The target was the addiction module antidote protein of the bacterial HigA family.

Target sequence: MVKNGMRPVHPGEILLEEFMKASAPPINANTLAKALEVPANRITAIIKGQRGITGDTAVRLAAFFNTTAEFWMNLQNAYDLCLAQRALPEKIRKHIEEKRGLLVSA

Starting minibinder sequence: SKEELLKKFKKVVEKTLKELKKRDIPPELKKLLTEALEELKKVKSIPSEEVKKILEKYIEYFMKVPQSETQFHADMLMDLKEIIEEAKKQ

In silico complex, binder last:
């Protein structure tokens, strides 16, 4: 089924689908964890969307997959912002914007 | 069927091409992304080695997009990946 909307995409989905599964041969979580010298549960939690990518993980992924660390941090940042923007009630957003008008003369 | 899934695949690509025209990204990068998507529009089957190679190029360009554009491309990539995985089961 084609998903037709811009849902939040966790960086773990990109890691799993575009890097681990796309490798020849495919790399499972245990193999990746050993290569990165991190506990296996860190990689498993990331690809399940239960844990974010930290700077430490980003640097290790960058070294292994020959990317920049910034790529991984940008995926995480974009995901966090997407979630935060979706979660902010419109009433609260408007209230915050009203306070700006009262407190910041611009 | 694989034929129906190929049609769905190309529909996602076409939608992405239309949206990409509206996105604020460096023109050189937009050109490269557009070219890869146009190649995907022309593929004859999924899964295929042709699609794999084009997507590998797309990923290289995706790594360079501004942070504000990351979710747009990530969402499209996951949509295509879902269709490809379904086609493998056929």

Nothing here was measured in a lab: every structure and every effect on binding was a computed prediction.

## Alanine 74 to glutamate

The first variant changed the binder's alanine 74 to glutamate, and its predicted affinity was far lower than that of the starting design. Ala74, in helix 4, had rested against the target's Val9 and Ile14. With glutamate there, no reliable bound structure emerged, probably because a larger, charged side chain was a poor match for that greasy patch. The starting design remained the parent sequence.

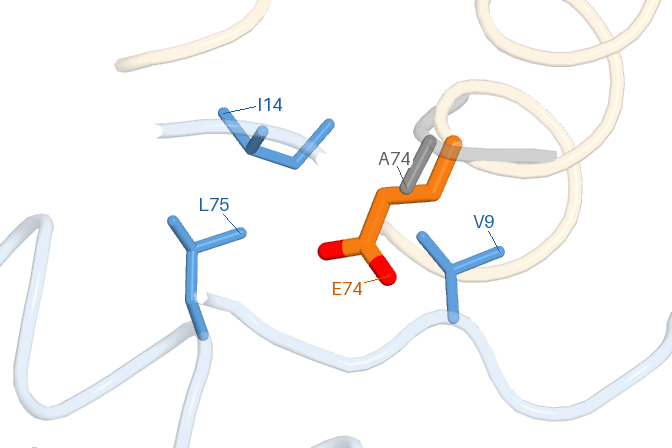
Alanine 74 to glutamate, overlaid on the earlier design's pose, with the old side chain in gray, the new one in orange and the target's Val9, Ile14 and Leu75 in blue. The close-ups each come from a single predicted structure, whose polar contacts are dashed; the discussion ignores those that don't recur across predictions.

## Isoleucine 83 to glutamate

Mutating isoleucine 83 to glutamate was predicted to leave a much poorer binder than the parent sequence. Ile83, further along helix 4, had touched the target's Val2, and the variant could not be placed on the target with confidence. Trading a nonpolar contact for a charge may have been the problem. Isoleucine stayed.

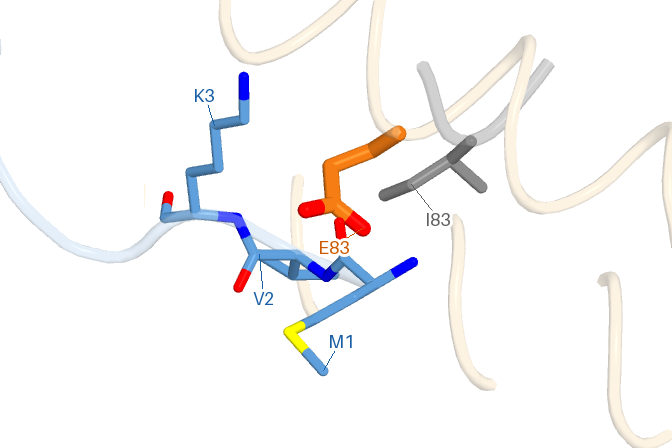
Isoleucine 83 to glutamate, overlaid on the earlier design's pose near the target's Met1, Val2 and Lys3.

## Threonine 70 to valine

With threonine 70 changed to valine, modelled recognition of the target improved. At this helix 4 position, both residues lay against the target's Leu75 and Ala78. Valine has a methyl where threonine has a hydroxyl, which plausibly suited those nonpolar neighbors. Nearby, the binder's Gln71 gained contact with the target's Cys82, while its Gln67 lost a hydrogen bond to the target's Asn77. This variant became the parent sequence.

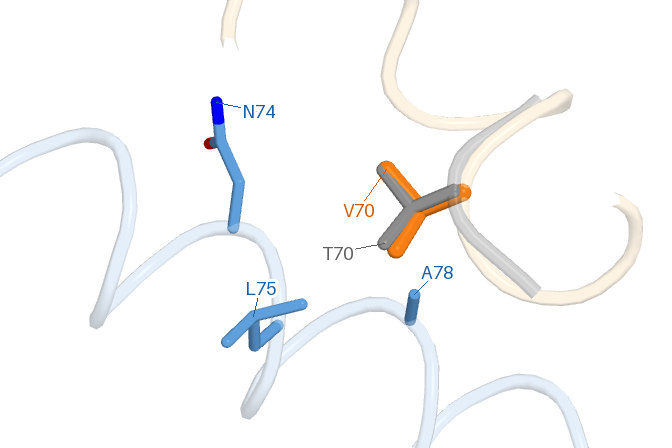
Threonine 70 to valine, beside the target's Asn74, Leu75 and Ala78.

## Positions 71, 74 and 77

Next came glutamine 71 to isoleucine, alanine 74 to leucine and leucine 77 to phenylalanine, together a large regression in computed binding. In the parent's helix 4, Gln71 had hydrogen-bonded to the backbone of the target's Val9, Ala74 had sat against that same valine, and Leu77 had grazed the target's Glu18. The variant gave no dependable complex and was dropped. A lost hydrogen bond and added bulk were both plausible causes, but no single mutation could be blamed.

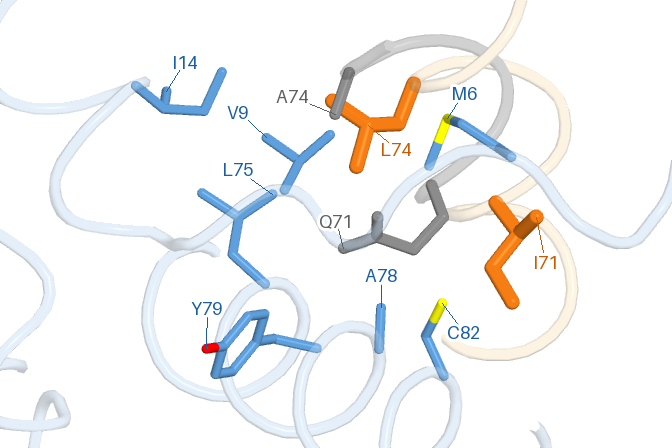
Glutamine 71 to isoleucine and alanine 74 to leucine, with target residues including Val9, Ile14 and Ala78.

## Aspartate 75 to serine

All told, the aspartate 75 to serine variant was predicted to bind about as well as the parent sequence. Asp75, in helix 4, had only brushed the target's Gly5, Met6, Arg7 and Val9, while serine settled against Met6. Removing the negative charge was apparently not enough to help, and the mutation was not kept.

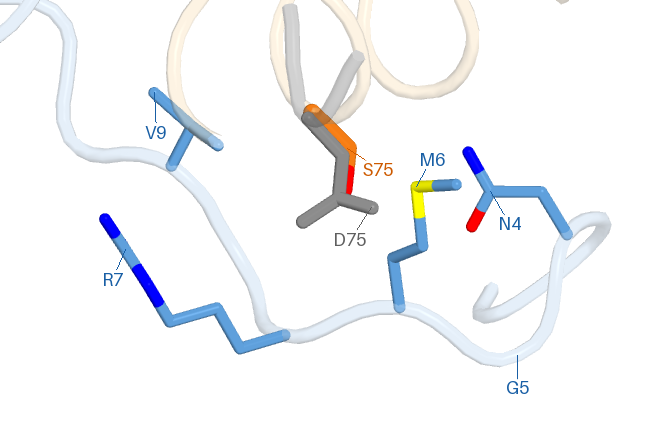
Aspartate 75 to serine, near the target's Gly5, Met6, Arg7 and Val9.

## Glutamine 71 to lysine

The binder with glutamine 71 changed to lysine was a weaker predicted hit than the parent sequence. Glutamine had combined its hydrogen bond to the target's Val9 backbone with close contacts to Val9, Ala78 and Cys82. Lysine gave these up and bonded to the backbone of the target's Gly5 instead, seemingly a poor trade. The binder's Val70 picked up the target's Asn74, but its Phe62 lost the target's Leu75. Glutamine stayed.

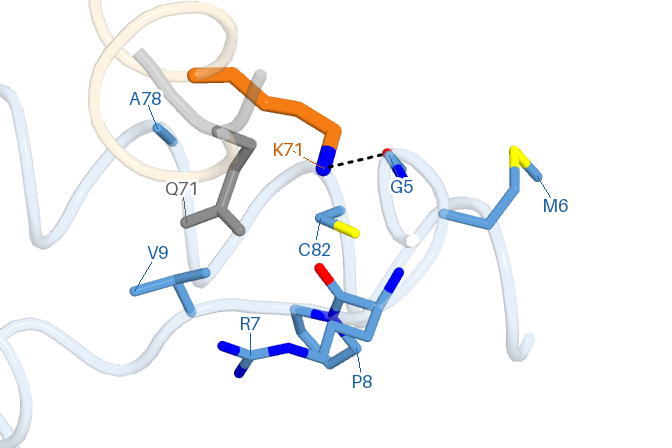
Glutamine 71 to lysine, with target residues including Gly5, Val9, Ala78 and Cys82.

## Positions 19, 62 and 75

This variant combined glutamate 19 to histidine, phenylalanine 62 to threonine and aspartate 75 to serine, and its computed affinity was lower than the parent's. Position 19, in helix 1, had no lasting contact with the target before or after, and Ser75 made only glancing ones. In helix 3, Phe62 had leaned on the target's Phe71 and Leu75, whereas threonine held on to neither. The binder's Gln71 also lost the target's Cys82.

Because Ser75 alone had been neutral, the missing aromatic ring was the likeliest cause, though it was not tested separately. The parent sequence was kept.

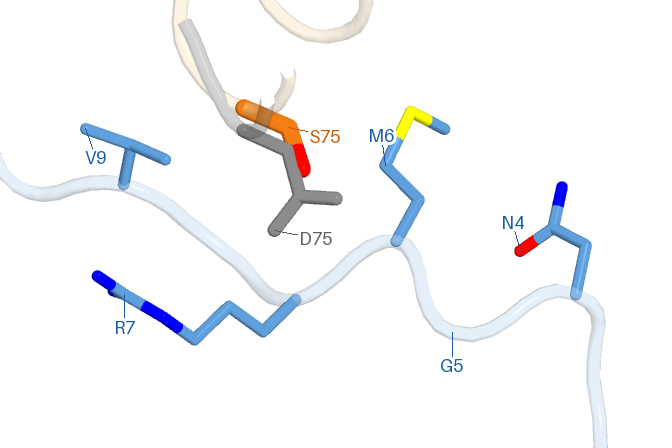
The aspartate 75 to serine mutation in this variant, near the target's Met6, Arg7 and Val9.

## Aspartate 75 to isoleucine

Against the parent sequence, aspartate 75 to isoleucine was predicted to leave binding essentially unchanged. Isoleucine made firmer contact with the target's Gly5 and Val9 than aspartate had, while the binder's Gln71 slipped away from the target's Cys82. The gain and loss may have cancelled out, and the mutation was not carried forward.

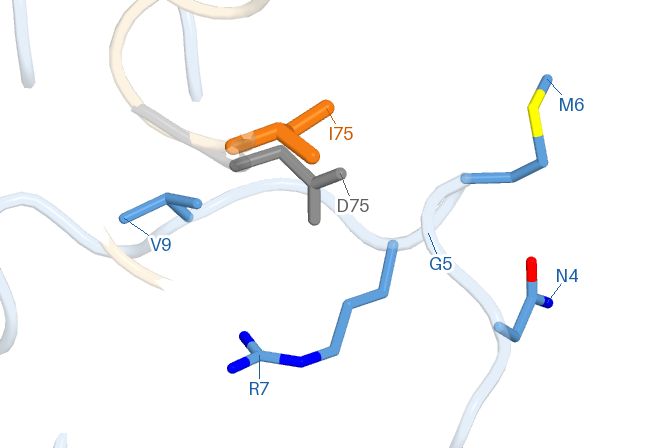
Aspartate 75 to isoleucine, alongside the target's Gly5, Met6, Arg7 and Val9.

## Positions 15, 67 and 71

When lysine 15 went to glutamate, glutamine 67 to arginine and glutamine 71 to arginine, predicted recognition deteriorated sharply. Lys15, in helix 1, had only skimmed the target's Asn4 and Gly5, but Gln67 and Gln71 had hydrogen-bonded to the target's backbone at Asn74 and Val9, respectively. No convincing bound arrangement remained. Long, charged arginines may have been unable to reproduce those bonds, although the three effects could not be separated. The variant was discarded.

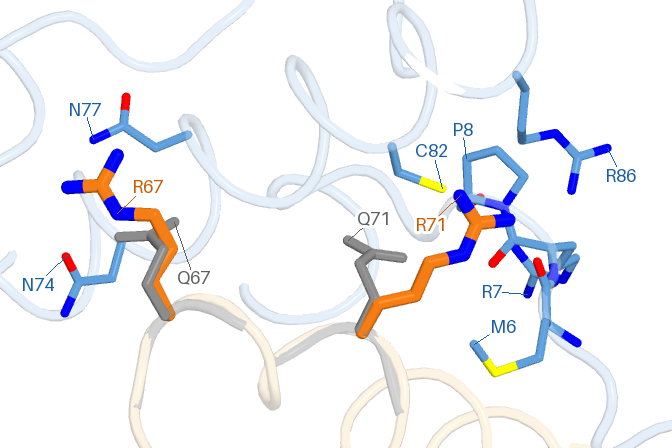
Glutamines 67 and 71 to arginine, overlaid on the earlier design's pose near target residues including Pro8, Asn74, Asn77 and Cys82.

## Glutamine 71 to tyrosine

Glutamine 71 to tyrosine was a large step back from the parent sequence in modelled binding. Where glutamine had fitted among the target's Val9, Ala78 and Cys82, tyrosine left the binder's placement uncertain. A rigid ring probably could not occupy that space and still make the backbone hydrogen bond. Glutamine was retained.

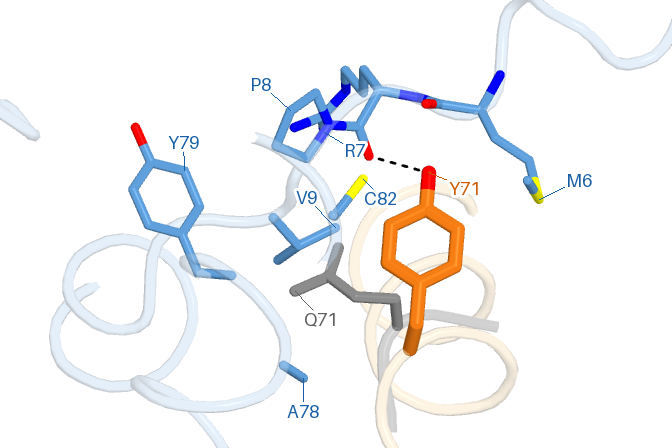
Glutamine 71 to tyrosine, with target residues including Pro8, Val9, Ala78 and Cys82.

## Glutamate 60 to lysine

Overall, the glutamate 60 to lysine variant was expected to bind much as the parent sequence did. Neither side chain at this helix 3 position consistently reached the target, which probably explained why even a charge reversal mattered so little. The parent sequence was unchanged.

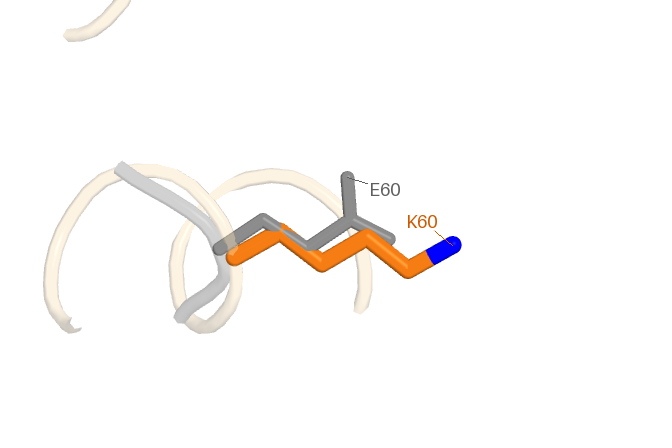
Glutamate 60 to lysine, with no target residue close enough to be drawn.

## Methionine 78 to histidine

Changing methionine 78 to histidine gave a far weaker predicted hit. From helix 4, Met78 had stretched across the target's Val9, Glu13, Ile14, Glu17 and Glu18. The variant had no well-defined binding position, suggesting that a polar ring could not replace a flexible, nonpolar chain on this surface. Methionine stayed.

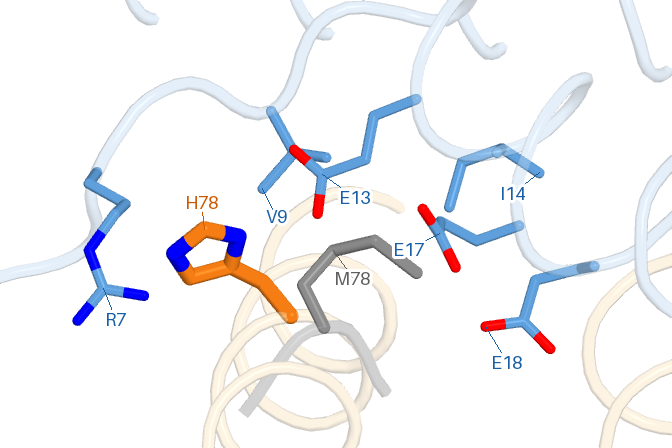
Methionine 78 to histidine, facing the target's Val9, Glu13, Ile14, Glu17 and Glu18.

## Lysine 81 to tyrosine

The lysine 81 to tyrosine variant had a much lower computed affinity than the parent sequence. Lys81, in helix 4, had lain along the target's Glu17 and hydrogen-bonded to its backbone. With tyrosine, the complex could not be modelled reliably. A flexible, positive side chain likely suited this acidic stretch better than a neutral ring, and lysine was kept.

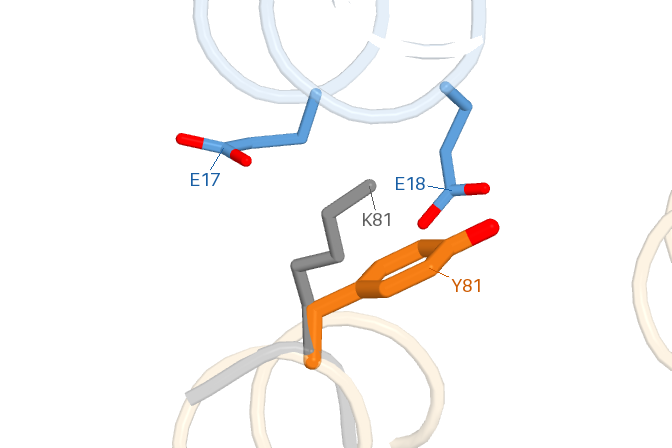
Lysine 81 to tyrosine, overlaid on the earlier design's pose beside the target's Glu17 and Glu18.

## Aspartate 75 to asparagine

Aspartate 75 to asparagine was predicted to make a better binder than the parent sequence. In place of aspartate's faint contacts, asparagine nestled against the target's Met6 and Arg7 and hydrogen-bonded to the Arg7 backbone. Its amide can donate a hydrogen bond, which a charged aspartate side chain cannot. Neither serine nor isoleucine had formed this bond, making it the likely source of the gain. The variant became the new parent sequence.

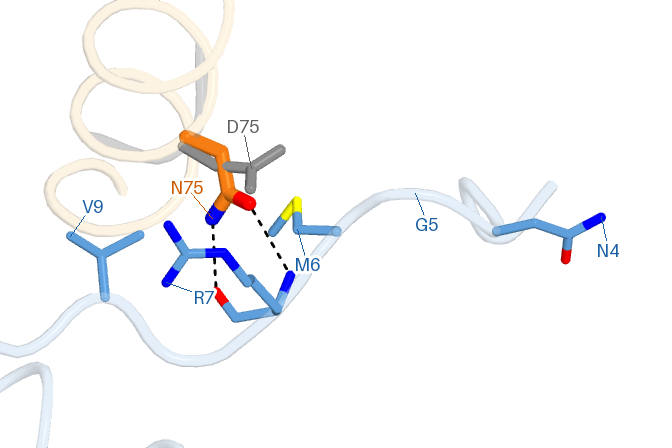
Aspartate 75 to asparagine, next to the target's Gly5, Met6, Arg7 and Val9.

## Positions 59, 72 and 85

With isoleucine 59 changed to lysine, phenylalanine 72 to methionine and glutamate 85 to lysine, modelled recognition improved. Lys59, in helix 3, kept isoleucine's contact with the target's Glu18 and added a hydrogen bond to its backbone. In helix 4, position 72 only grazed the target's Met6 either way. Lys85 found no steady partner, but it removed a negative charge that had sat near the target's Glu17.

Elsewhere, the binder's Lys81 gained a salt bridge to the target's Glu18, and its Val70 exchanged the target's Ala78 for Asn74. Its Phe62 and Met78 lost the target's Leu75 and Glu18, respectively. Better charge matching was a reasonable explanation, though no one mutation could take the credit. All three entered the parent sequence.

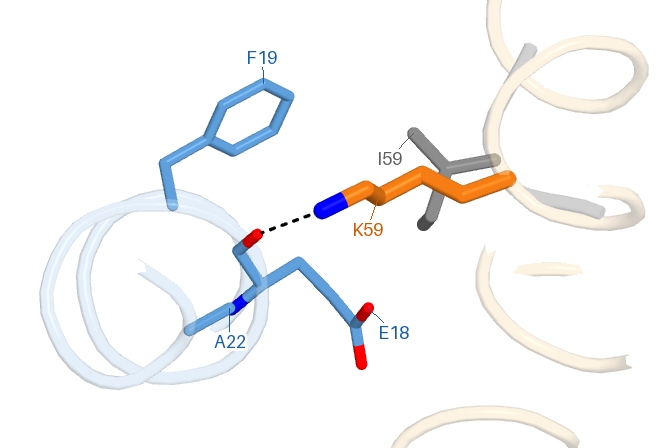
Isoleucine 59 to lysine, near the target's Glu18, Phe19 and Ala22.

## Positions 62, 75 and 77

Phenylalanine 62 to glutamate, asparagine 75 to threonine and leucine 77 to tyrosine together marked a steep regression in predicted binding. Phe62 had met the target's Ile14 and Phe71, Asn75 had bonded to the target's Arg7 backbone, and Leu77 had rested on the target's Glu18. The variant yielded no trustworthy complex and was set aside. A charge facing a hydrophobic patch, a lost hydrogen bond or extra bulk could each have contributed.

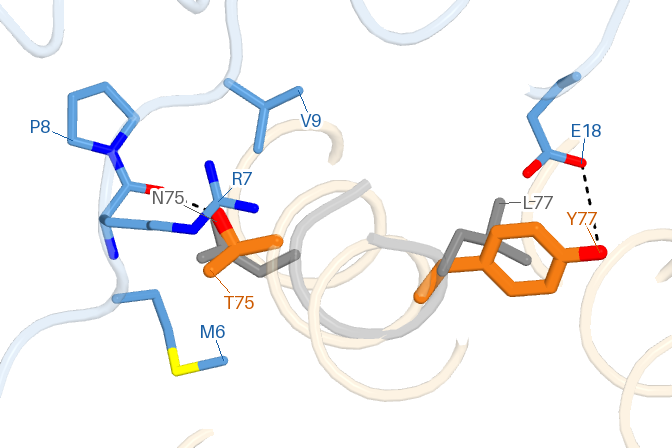
Asparagine 75 to threonine and leucine 77 to tyrosine, with target residues including Met6, Arg7 and Glu18.

## Glutamine 71 to valine

The binder with glutamine 71 changed to valine was a weaker computed hit than the parent sequence. Glutamine had touched the target's Pro8, Val9 and Ala78 and bonded to the Val9 backbone, whereas valine, whose side chain cannot hydrogen-bond, reached only Met6. The binder's Gln67 gained a bond to the target's Asn74 backbone, its Val70 shifted from Asn74 to the target's Ala78, and its Met72 closed in on the target's Met6. These adjustments apparently did not compensate, and glutamine stayed.

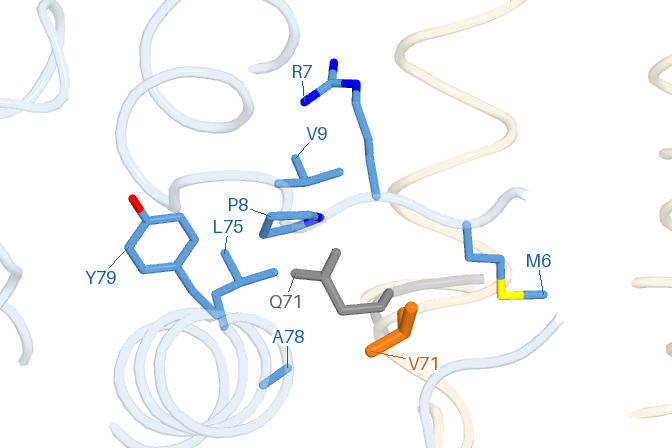
Glutamine 71 to valine, with target residues including Met6, Pro8, Val9 and Ala78.

## What the predictions favored

The best design carried threonine 70 to valine, aspartate 75 to asparagine, isoleucine 59 to lysine, phenylalanine 72 to methionine and glutamate 85 to lysine. It was predicted to bind far better than the starting design, through a confidently modelled interface.

Final sequence: SKEELLKKFKKVVEKTLKELKKRDIPPELKKLLTEALEELKKVKSIPSEEVKKILEKYKEYFMKVPQSEVQMHANMLMDLKEIIKEAKKQ

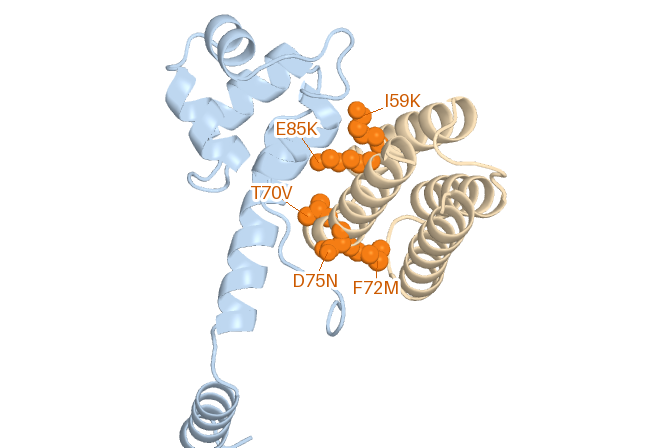
The whole final complex, with the target in pale blue, the binder in pale orange and the side chains that differ from the start as orange spheres.

The predictions favored a binder whose helices 3 and 4 covered the target's hydrophobic surface with nonpolar side chains. That meant an aromatic Phe62 against the target's Ile14 and Phe71, Val70 against its Leu75, a small Ala74 against its Val9 and Ile14, and a flexible Met78 reaching from its Val9 to Glu17. The binder's Met63, never mutated, covered the target's Phe19, Thr67 and Phe71.

Neutral amides were favored where the target offered its backbone. The binder's Gln71 bonded to the target's Val9 and outperformed every replacement tried, and its Asn75 bonded to the target's Arg7. Near the target's Glu17 and Glu18, the predictions favored positive charge: the binder's Lys81 and, on the evidence of a combined change, Lys59 and Lys85.

The changes to avoid, by these predictions, were glutamate at binder positions 74 or 83, a polar ring at 71, 78 or 81, any loss of the Gln71 amide and, less certainly, removal of the Phe62 ring.